Student: The target is a DUF6036 domain-containing protein from Xanthomonadales.

Target sequence: MAFNLREIFRTLADAKVDYVVVGGLAVILHGYLRATADLDLAIGLSPDNARRGMASLAAIGLRPRLPVTLEDFADPAKRAEWRDNRNMLVFPLWDPSNPLRSIDVFIDEPIAFEQLFQNAVTKEVDGVPVRVASIPHLIEMKRRAGRARDIEDIDKLQQIFEAGSDE

Starting minibinder: MSPVEKMRAKLDAFLAKLRAAQKEPSPDVEALGREMDRLVEEGKRVMSPDEQELLFEYVMAFEAFKAMQQ

In silico complex, binder last:
């Protein structure tokens, strides 16, 4: 089994982690079902929230893919070094017992986390409330990335947004 | 078509089936799950390890489909 989405989001909720789902899963949760490789998360990067986020993901078996610690992720100086000296955009976590289970946690985002979180929408995922990036924010992030696969996502997100514009 | 291209076509057809099932009031999620399992087993036989990462993308879509049915 690839992911237990309920388990992931329940552990984050139980630890009161501020996070926002982005990327391909966010597109699916807004209503465009499509193949997607990873679970992409933005999390609040205050040391306390980052530590709680990493600890809760570690409790369900996820580990850094890189030779660094989860505590290193909580350290702003370490994240700044990774961003500035290694051009890292994401901090990858994986399940060593099932390497296809991976989560990318964003280190550097085009939109400040507070704005992502303030505008996030709540979706139900297997009975757990999940915070998901707004459609306008997803479109902005995908336009800045400029990848070929993002063109279809943007088109579908625009259609969904227009259909539900009185929400 | 190559075996990998045929496998991708089957996976895309399954994804289209999931999209149709989203519009149904009571889709047979168990039957869809058995079909996903069969596709994964077939993919493991016909795809190289690197190509098998593709299977995971469709499994993730199915897991999300299931999670949204509840």
């Amino acid at each position: 089994m690839a992911f237990n989405l309920r388990e992931i989001f329940r552990t984050l909720a139980d630890a009161k982690v501020d996070y926002v789902v982005v990327g391909g899963l966010a597109v699916i949760l807004h209503g465009y079902l499509r193949a997607t490789a990873d679970l992409d998360l933005a999390i609040g990067l205050s040391p306390d929230n980052a530590r709680r986020g990493m600890a809760s993901l570690a409790a369900i078996g996820l580990r850094p893919r890189l030779p660094v610690t989860l505590e290193d992720f909580a350290d702003p100086a370490k994240r700044a070094e990774w961003r500035d000296n290694r051009n890292m955009l994401v901090f990858p976590l994986w399940d060593p017992s099932n390497p296809l289970r991976s989560i990318d946690v964003f280190i550097d985002e085009p939109i400040a986390f507070e704005q992502l979180f303030q505008n996030a929408v709540t979706k139900e995922v297997d009975g757990v409330p999940v915070r998901v990036a707004s459609i306008p924010h997803l479109i902005e992030m995908k336009r800045r990335a400029g990848r070929a696969r993002d063109i279809e996502d943007i088109d579908k997100l625009q259609q969904i947004f227009e259909a539900g514009s009185d929400e | 078509m190559s075996p990998v291209e045929k496998m991708r076509a089957k996976l895309d057809a399954f994804l289209a089936k999931l999209r149709a099932a989203q519009k149904e009031p009571s889709p047979d999620v168990e039957a869809l799950g058995r079909e996903m399992d069969r596709l994964v087993e077939e993919g493991k036989r016909v795809m190289s390890p690197d190509e098998q990462e593709l299977l995971f993308e469709y499994v993730m879509a199915f897991e999300a489909f299931k999670a949204m049915q509840q």

Tutor: Every structure and binding outcome here is a prediction, with no affinity measurement behind it.

Student: What does K66→Y, in the binder's third helix, do?

Tutor: It is predicted to boost binding. K66 only grazes target M1, and the tyrosine has no steady contact in this model. The gain appears nearby, where binder E63 now rests against target A2 and F3 and hydrogen-bonds to the F3 backbone, so the benefit may be indirect. This mutant becomes the reference for comparison.

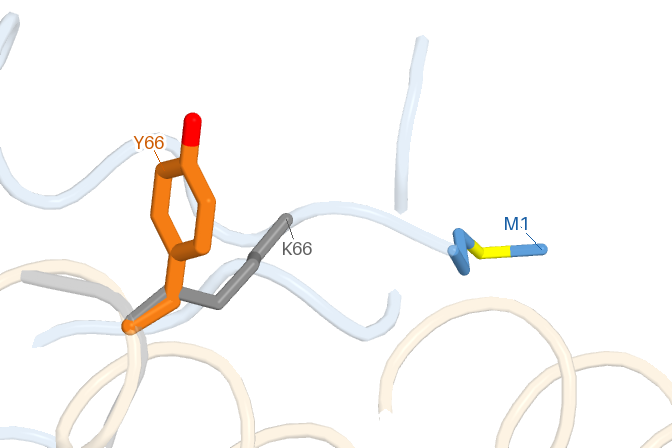
K66→Y beside target M1, with the old side chain in gray, the new one in orange and target residues in blue. In every panel, a dashed line is a polar contact in that particular model; the description keeps to bonds found in a majority of the models.

Student: What about A61→Y, in the same helix?

Tutor: Predicted affinity decreases sharply. The alanine lightly touches target I28, L33, R34 and A35, whereas with tyrosine the binder cannot be placed with confidence. The ring is probably too large for that space. The reference keeps A61.

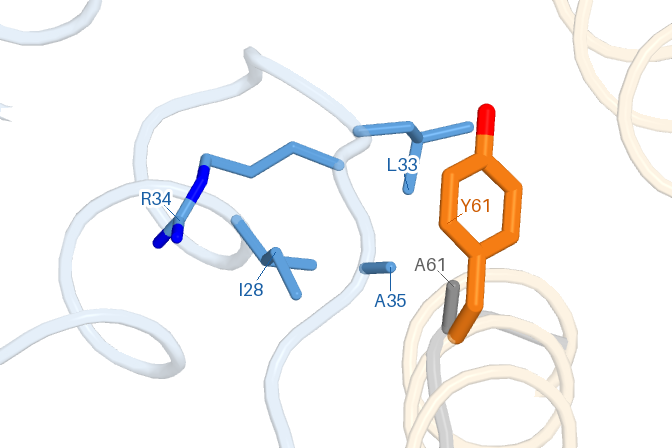
A61→Y with target I28, L33, R34 and A35.

Student: And M60→G, one position earlier?

Tutor: Predicted affinity is essentially unchanged. The methionine lies against target F3 and T36, while glycine just brushes T36. Losing a whole side chain at so little cost suggests that methionine contributes little here. The substitution is not kept.

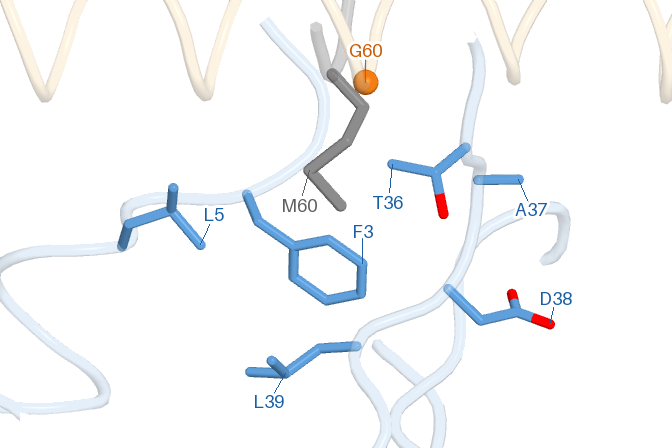
M60→G with target F3, L5 and T36 through L39.

Student: How does L18→R, in the first helix, fare?

Tutor: It is computed to be strongly unfavorable. Both side chains touch target L33, but binder Q22 loses that residue and binder E57 loses its salt bridge to target R149, although binder M60 gains target D38. A long, charged side chain beside a hydrophobic leucine may unsettle the binder's position. L18 stays.

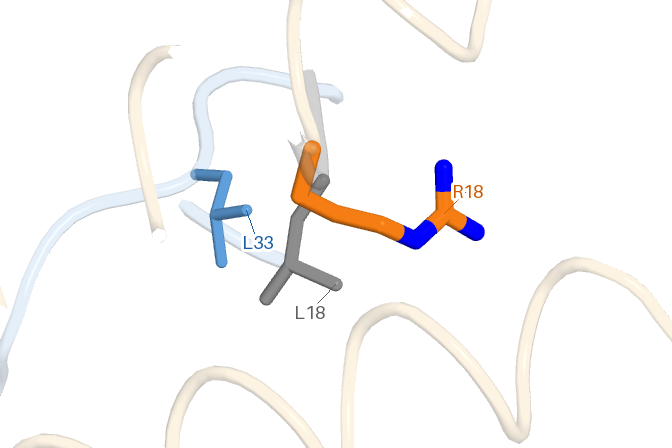
L18→R beside target L33.

Student: Back in the third helix, what happens with F56→H?

Tutor: The substitution is computed to be about neutral. Phenylalanine leans on target L100. Histidine keeps that contact, adds target F3 and A37, and hydrogen-bonds to the backbones of A37 and L100. Those bonds may only repay the cost of taking a polar ring out of water. The reference is unchanged.

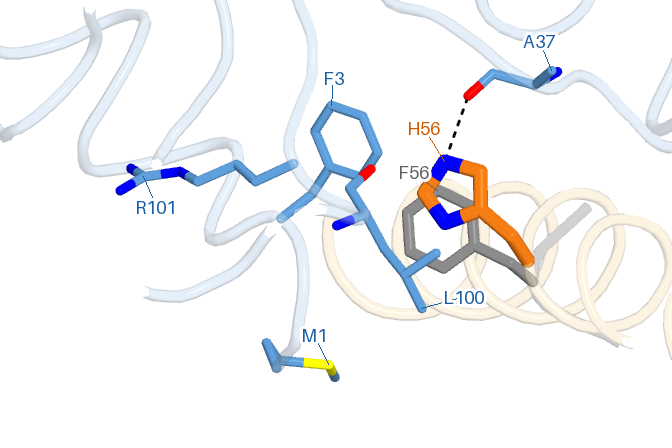
F56→H with nearby target residues, including F3, A37 and L100.

Student: What does M60→F do?

Tutor: Predicted affinity increases. Where methionine meets target F3 and T36, phenylalanine also reaches L25, D38 and L39. Since glycine and methionine perform alike, I infer a largely hydrophobic pocket that methionine underfills and a broad, rigid ring occupies better. The reference now carries Y66 and F60.

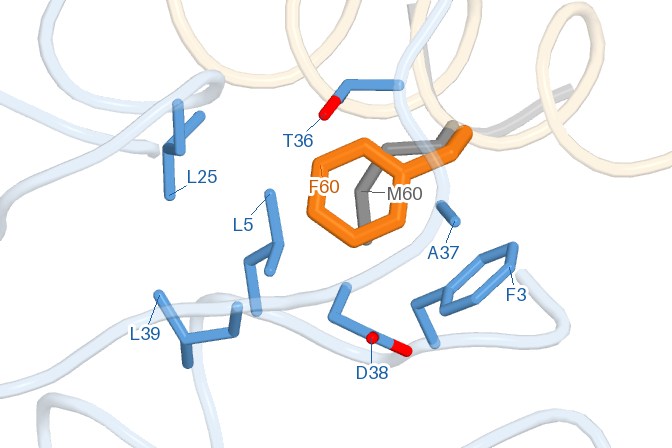
M60→F among target F3, L5, L25 and T36 through L39.

Student: And Y58→L, also in the third helix?

Tutor: That is predicted to diminish binding. Tyrosine rests on target A35, while leucine finds no lasting partner. Binder R19 also stops packing against target L33, and binder E57 loses its backbone hydrogen bond with target T36. The ring may steady the binder along this target loop, and it is retained.

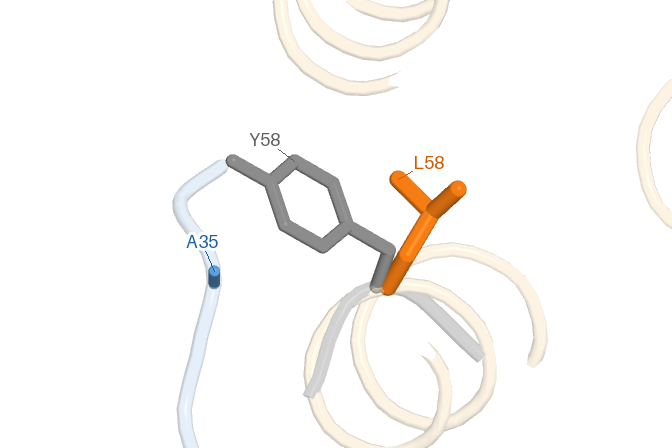
Y58→L beside target A35.

Student: What is the result of F62→K, a turn further along?

Tutor: Predicted affinity decreases greatly. F62 hardly meets target M1, and lysine makes no steady contact. Binder R19 gains a hydrogen bond and packing with target Y32, but binder F60 loses target L39, and binder Y66 loses the M1 contact it has in the current reference. F62's own contact cannot explain so large a drop; perhaps it supports the binder's fold. It stays.

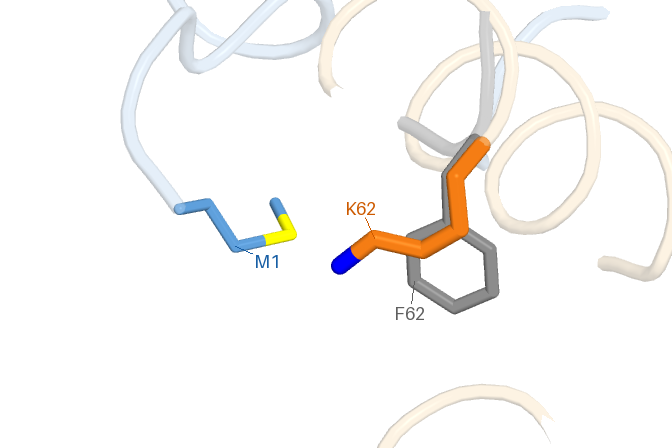
F62→K near target M1.

Student: How about A61→V?

Tutor: It is computed to be favorable. Alanine's light touches on target I28, L33, R34 and A35 become firm packing. Binder R19 gains packing and a hydrogen bond with target Y32, and binder Q22 bonds to the backbone of target G31. Some contacts go, including binder L18 with target L33, binder A64 with target I28, and the backbone bond from binder E57 to target T36. Valine seems to fill a space that alanine leaves loose and tyrosine overcrowds. V61 joins F60 and Y66 in the reference.

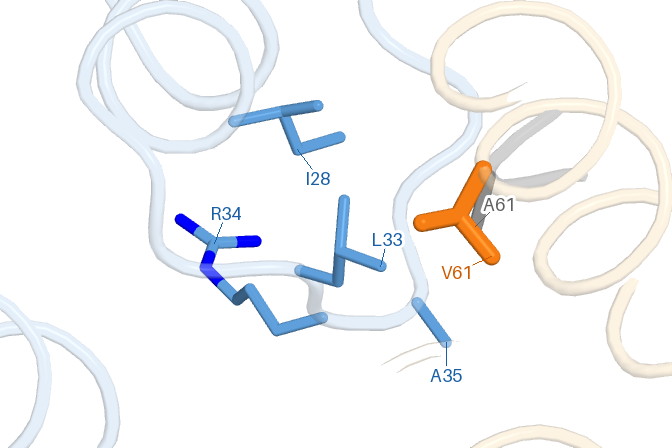
A61→V with target I28, L33, R34 and A35.

Student: What comes of E57→D in that helix?

Tutor: Predicted affinity holds about steady. Glutamate lies along target A35, T36 and A37. The shorter aspartate gives up A37 but has the backbone hydrogen bond with T36, so the changes may offset each other. The reference keeps E57.

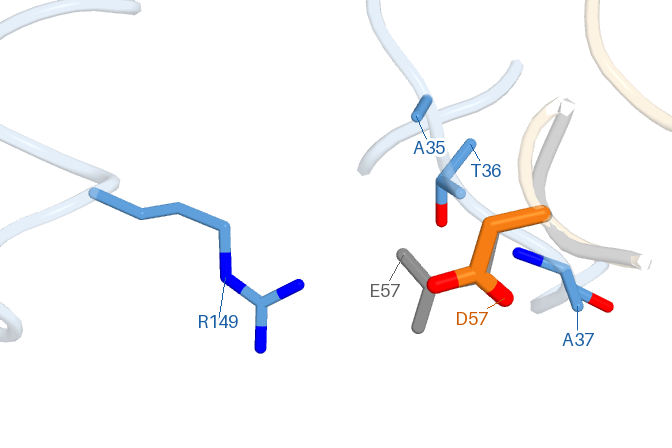
E57→D with target A35, T36, A37 and R149.

Student: In the first helix, what about R19→Y?

Tutor: This substitution is predicted to diminish binding. Arginine lies against target Y32 and L33, hydrogen-bonding to Y32 and to the L33 backbone. Tyrosine merely skims target G31 and L33, and binder L15, E57 and V61 lose target L33, A37 and R34, respectively. A stiff ring apparently cannot match arginine's flexible reach and hydrogen-bond donors. R19 remains.

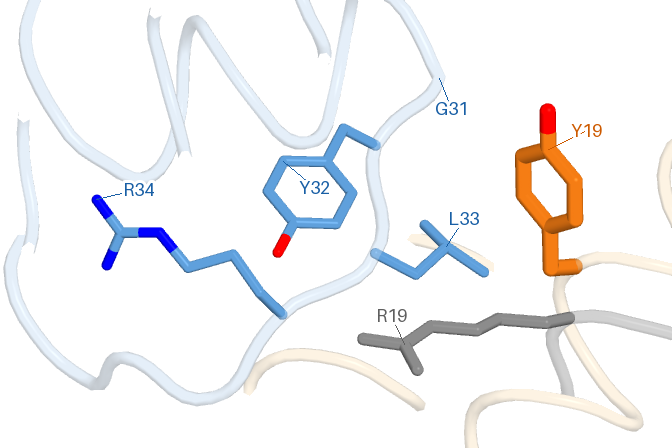
R19→Y with target G31, Y32, L33 and R34.

Student: And L15→A, a turn earlier?

Tutor: Predicted affinity decreases. Leucine packs against target L33 and R34, and alanine keeps neither contact. The hydrogen bonds from binder R19 to target Y32 and binder Q22 to target G31 disappear, as does the contact of binder M68 with target I28. Leucine's bulk probably helps seat the first helix, and the reference retains it.

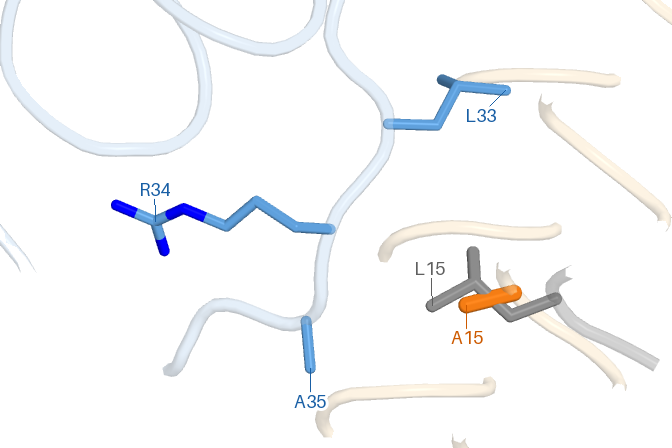
L15→A with target L33, R34 and A35.

Student: What does E57→Q do?

Tutor: It is predicted to leave binding much the same. Glutamine keeps target A35 and T36 but not A37, while binder R19 stops packing on target Y32 and binder V61 on target A35. Together with the aspartate mutant, this suggests that neither charge nor exact length is critical here. E57 is kept.

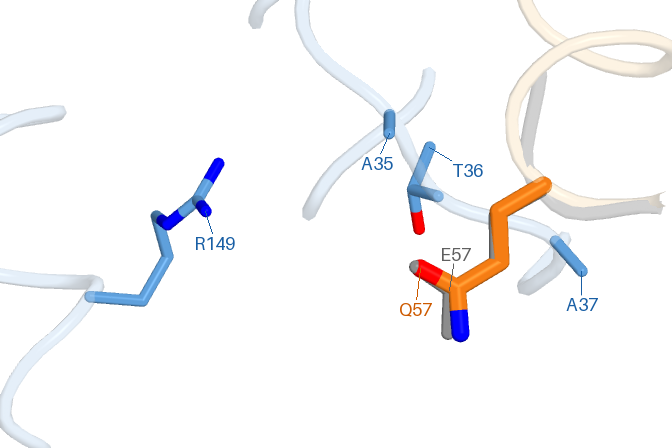
E57→Q with target A35, T36, A37 and R149.

Student: How does E63→M, further along the third helix, turn out?

Tutor: It is computed to be unfavorable. Glutamate lies against target M1, A2 and F3 and hydrogen-bonds to the backbones of A2 and F3. Methionine retains only the M1 contact. Binder V59 also loses target F3, and binder F60 loses target L5 and A37. The carboxylate likely holds the target's N-terminus by accepting backbone hydrogen bonds, which methionine does poorly. E63 stays.

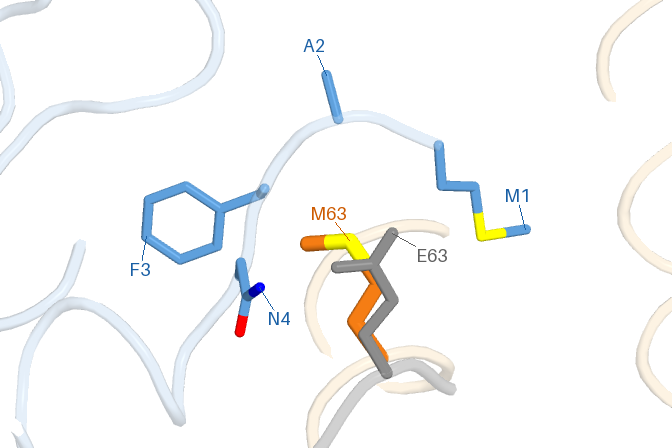
E63→M with target M1, A2, F3 and N4.

Student: What about Y66→F?

Tutor: Predicted affinity barely moves. Either ring rests on target M1, so the hydroxyl looks dispensable, and the advantage over lysine may come from the ring itself. The reference keeps tyrosine.

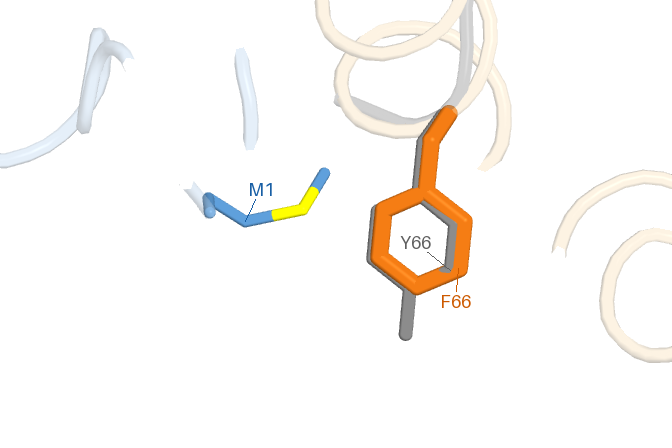
Y66→F beside target M1.

Student: And M68→Y, near the end of that helix?

Tutor: It is predicted to diminish binding severely. Methionine nestles against target I28 and L29, whereas tyrosine leaves them for target K123. Binder L15, R19 and E57 also lose packing with target R34, Y32 and A37, respectively. The ring probably cannot fit where the flexible methionine does, and shifts the binder. M68 is retained.

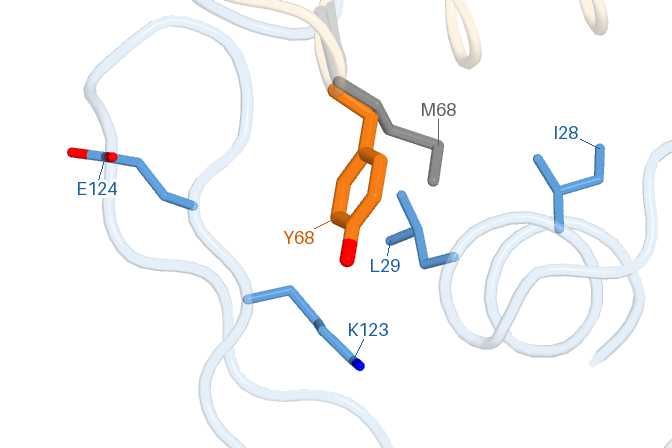
M68→Y with target I28, L29, K123 and E124.

Student: What happens with Y58→V?

Tutor: Predicted affinity decreases. Like leucine, valine fails to keep tyrosine's contact with target A35. Binder L15 also loses target L33 and R34, and binder R19 its hydrogen bond to target Y32. Both aliphatic replacements disturb the first helix's contacts, suggesting that tyrosine's reach or shape matters beyond simple hydrophobicity. Y58 stays.

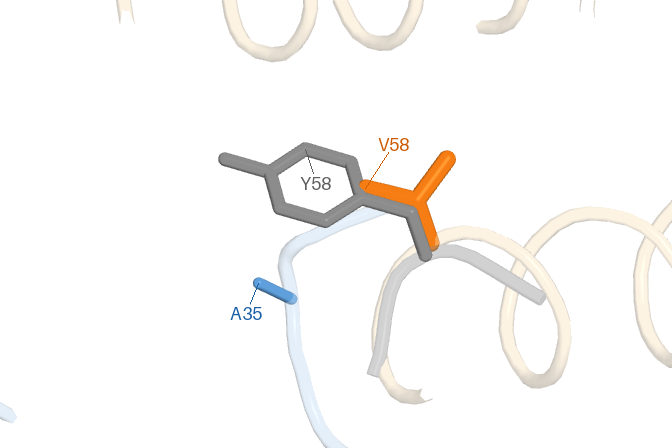
Y58→V beside target A35.

Student: Which design comes out best overall?

Tutor: The one combining K66→Y, M60→F and A61→V. Its predicted affinity is far higher than the starting design's, and its interface is modelled with confidence.

Final sequence: MSPVEKMRAKLDAFLAKLRAAQKEPSPDVEALGREMDRLVEEGKRVMSPDEQELLFEYVFVFEAFYAMQQ

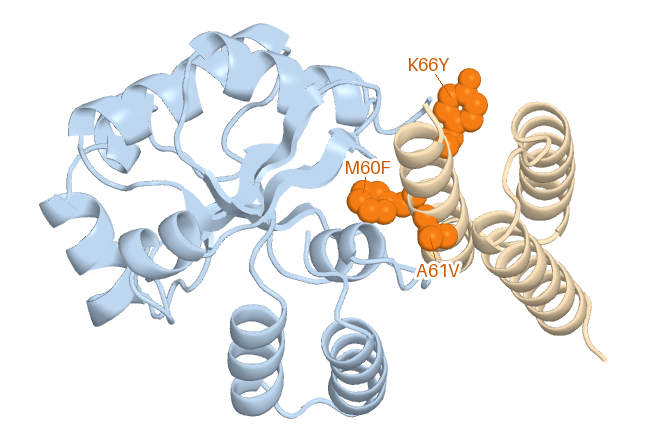
The final complex, with the target in pale blue, the binder in pale orange and the side chains that differ from the start as orange spheres.

Student: So what does this target want from a binder?

Tutor: The predictions favor hydrophobic side chains sized to each site along the third helix. Binder position 60 suits phenylalanine, in the pocket around target F3, L5, L25 and L39. Position 61 suits a compact valine against target I28 and L33 through A35, and position 68 a flexible methionine against target I28 and L29. Tyrosine is favored at 58, over target A35, and either tyrosine or phenylalanine at 66, beside target M1.

On the first helix, they favor leucine at 15 against target L33 and R34. The polar anchors are binder R19, bonding to target Y32 and the L33 backbone, and binder E63, bonding to the backbone of target A2 and F3. Binder positions 56 and 57 tolerate the similar-sized replacements tried.

The predictions argue most strongly against tyrosine at binder 61 or 68, and against positive charges in place of binder L18 or F62, even though those two have little direct contact in the final design. They also disfavor shrinking L15, replacing Y58 with leucine or valine, and giving up the hydrogen-bonding side chains at 19 and 63.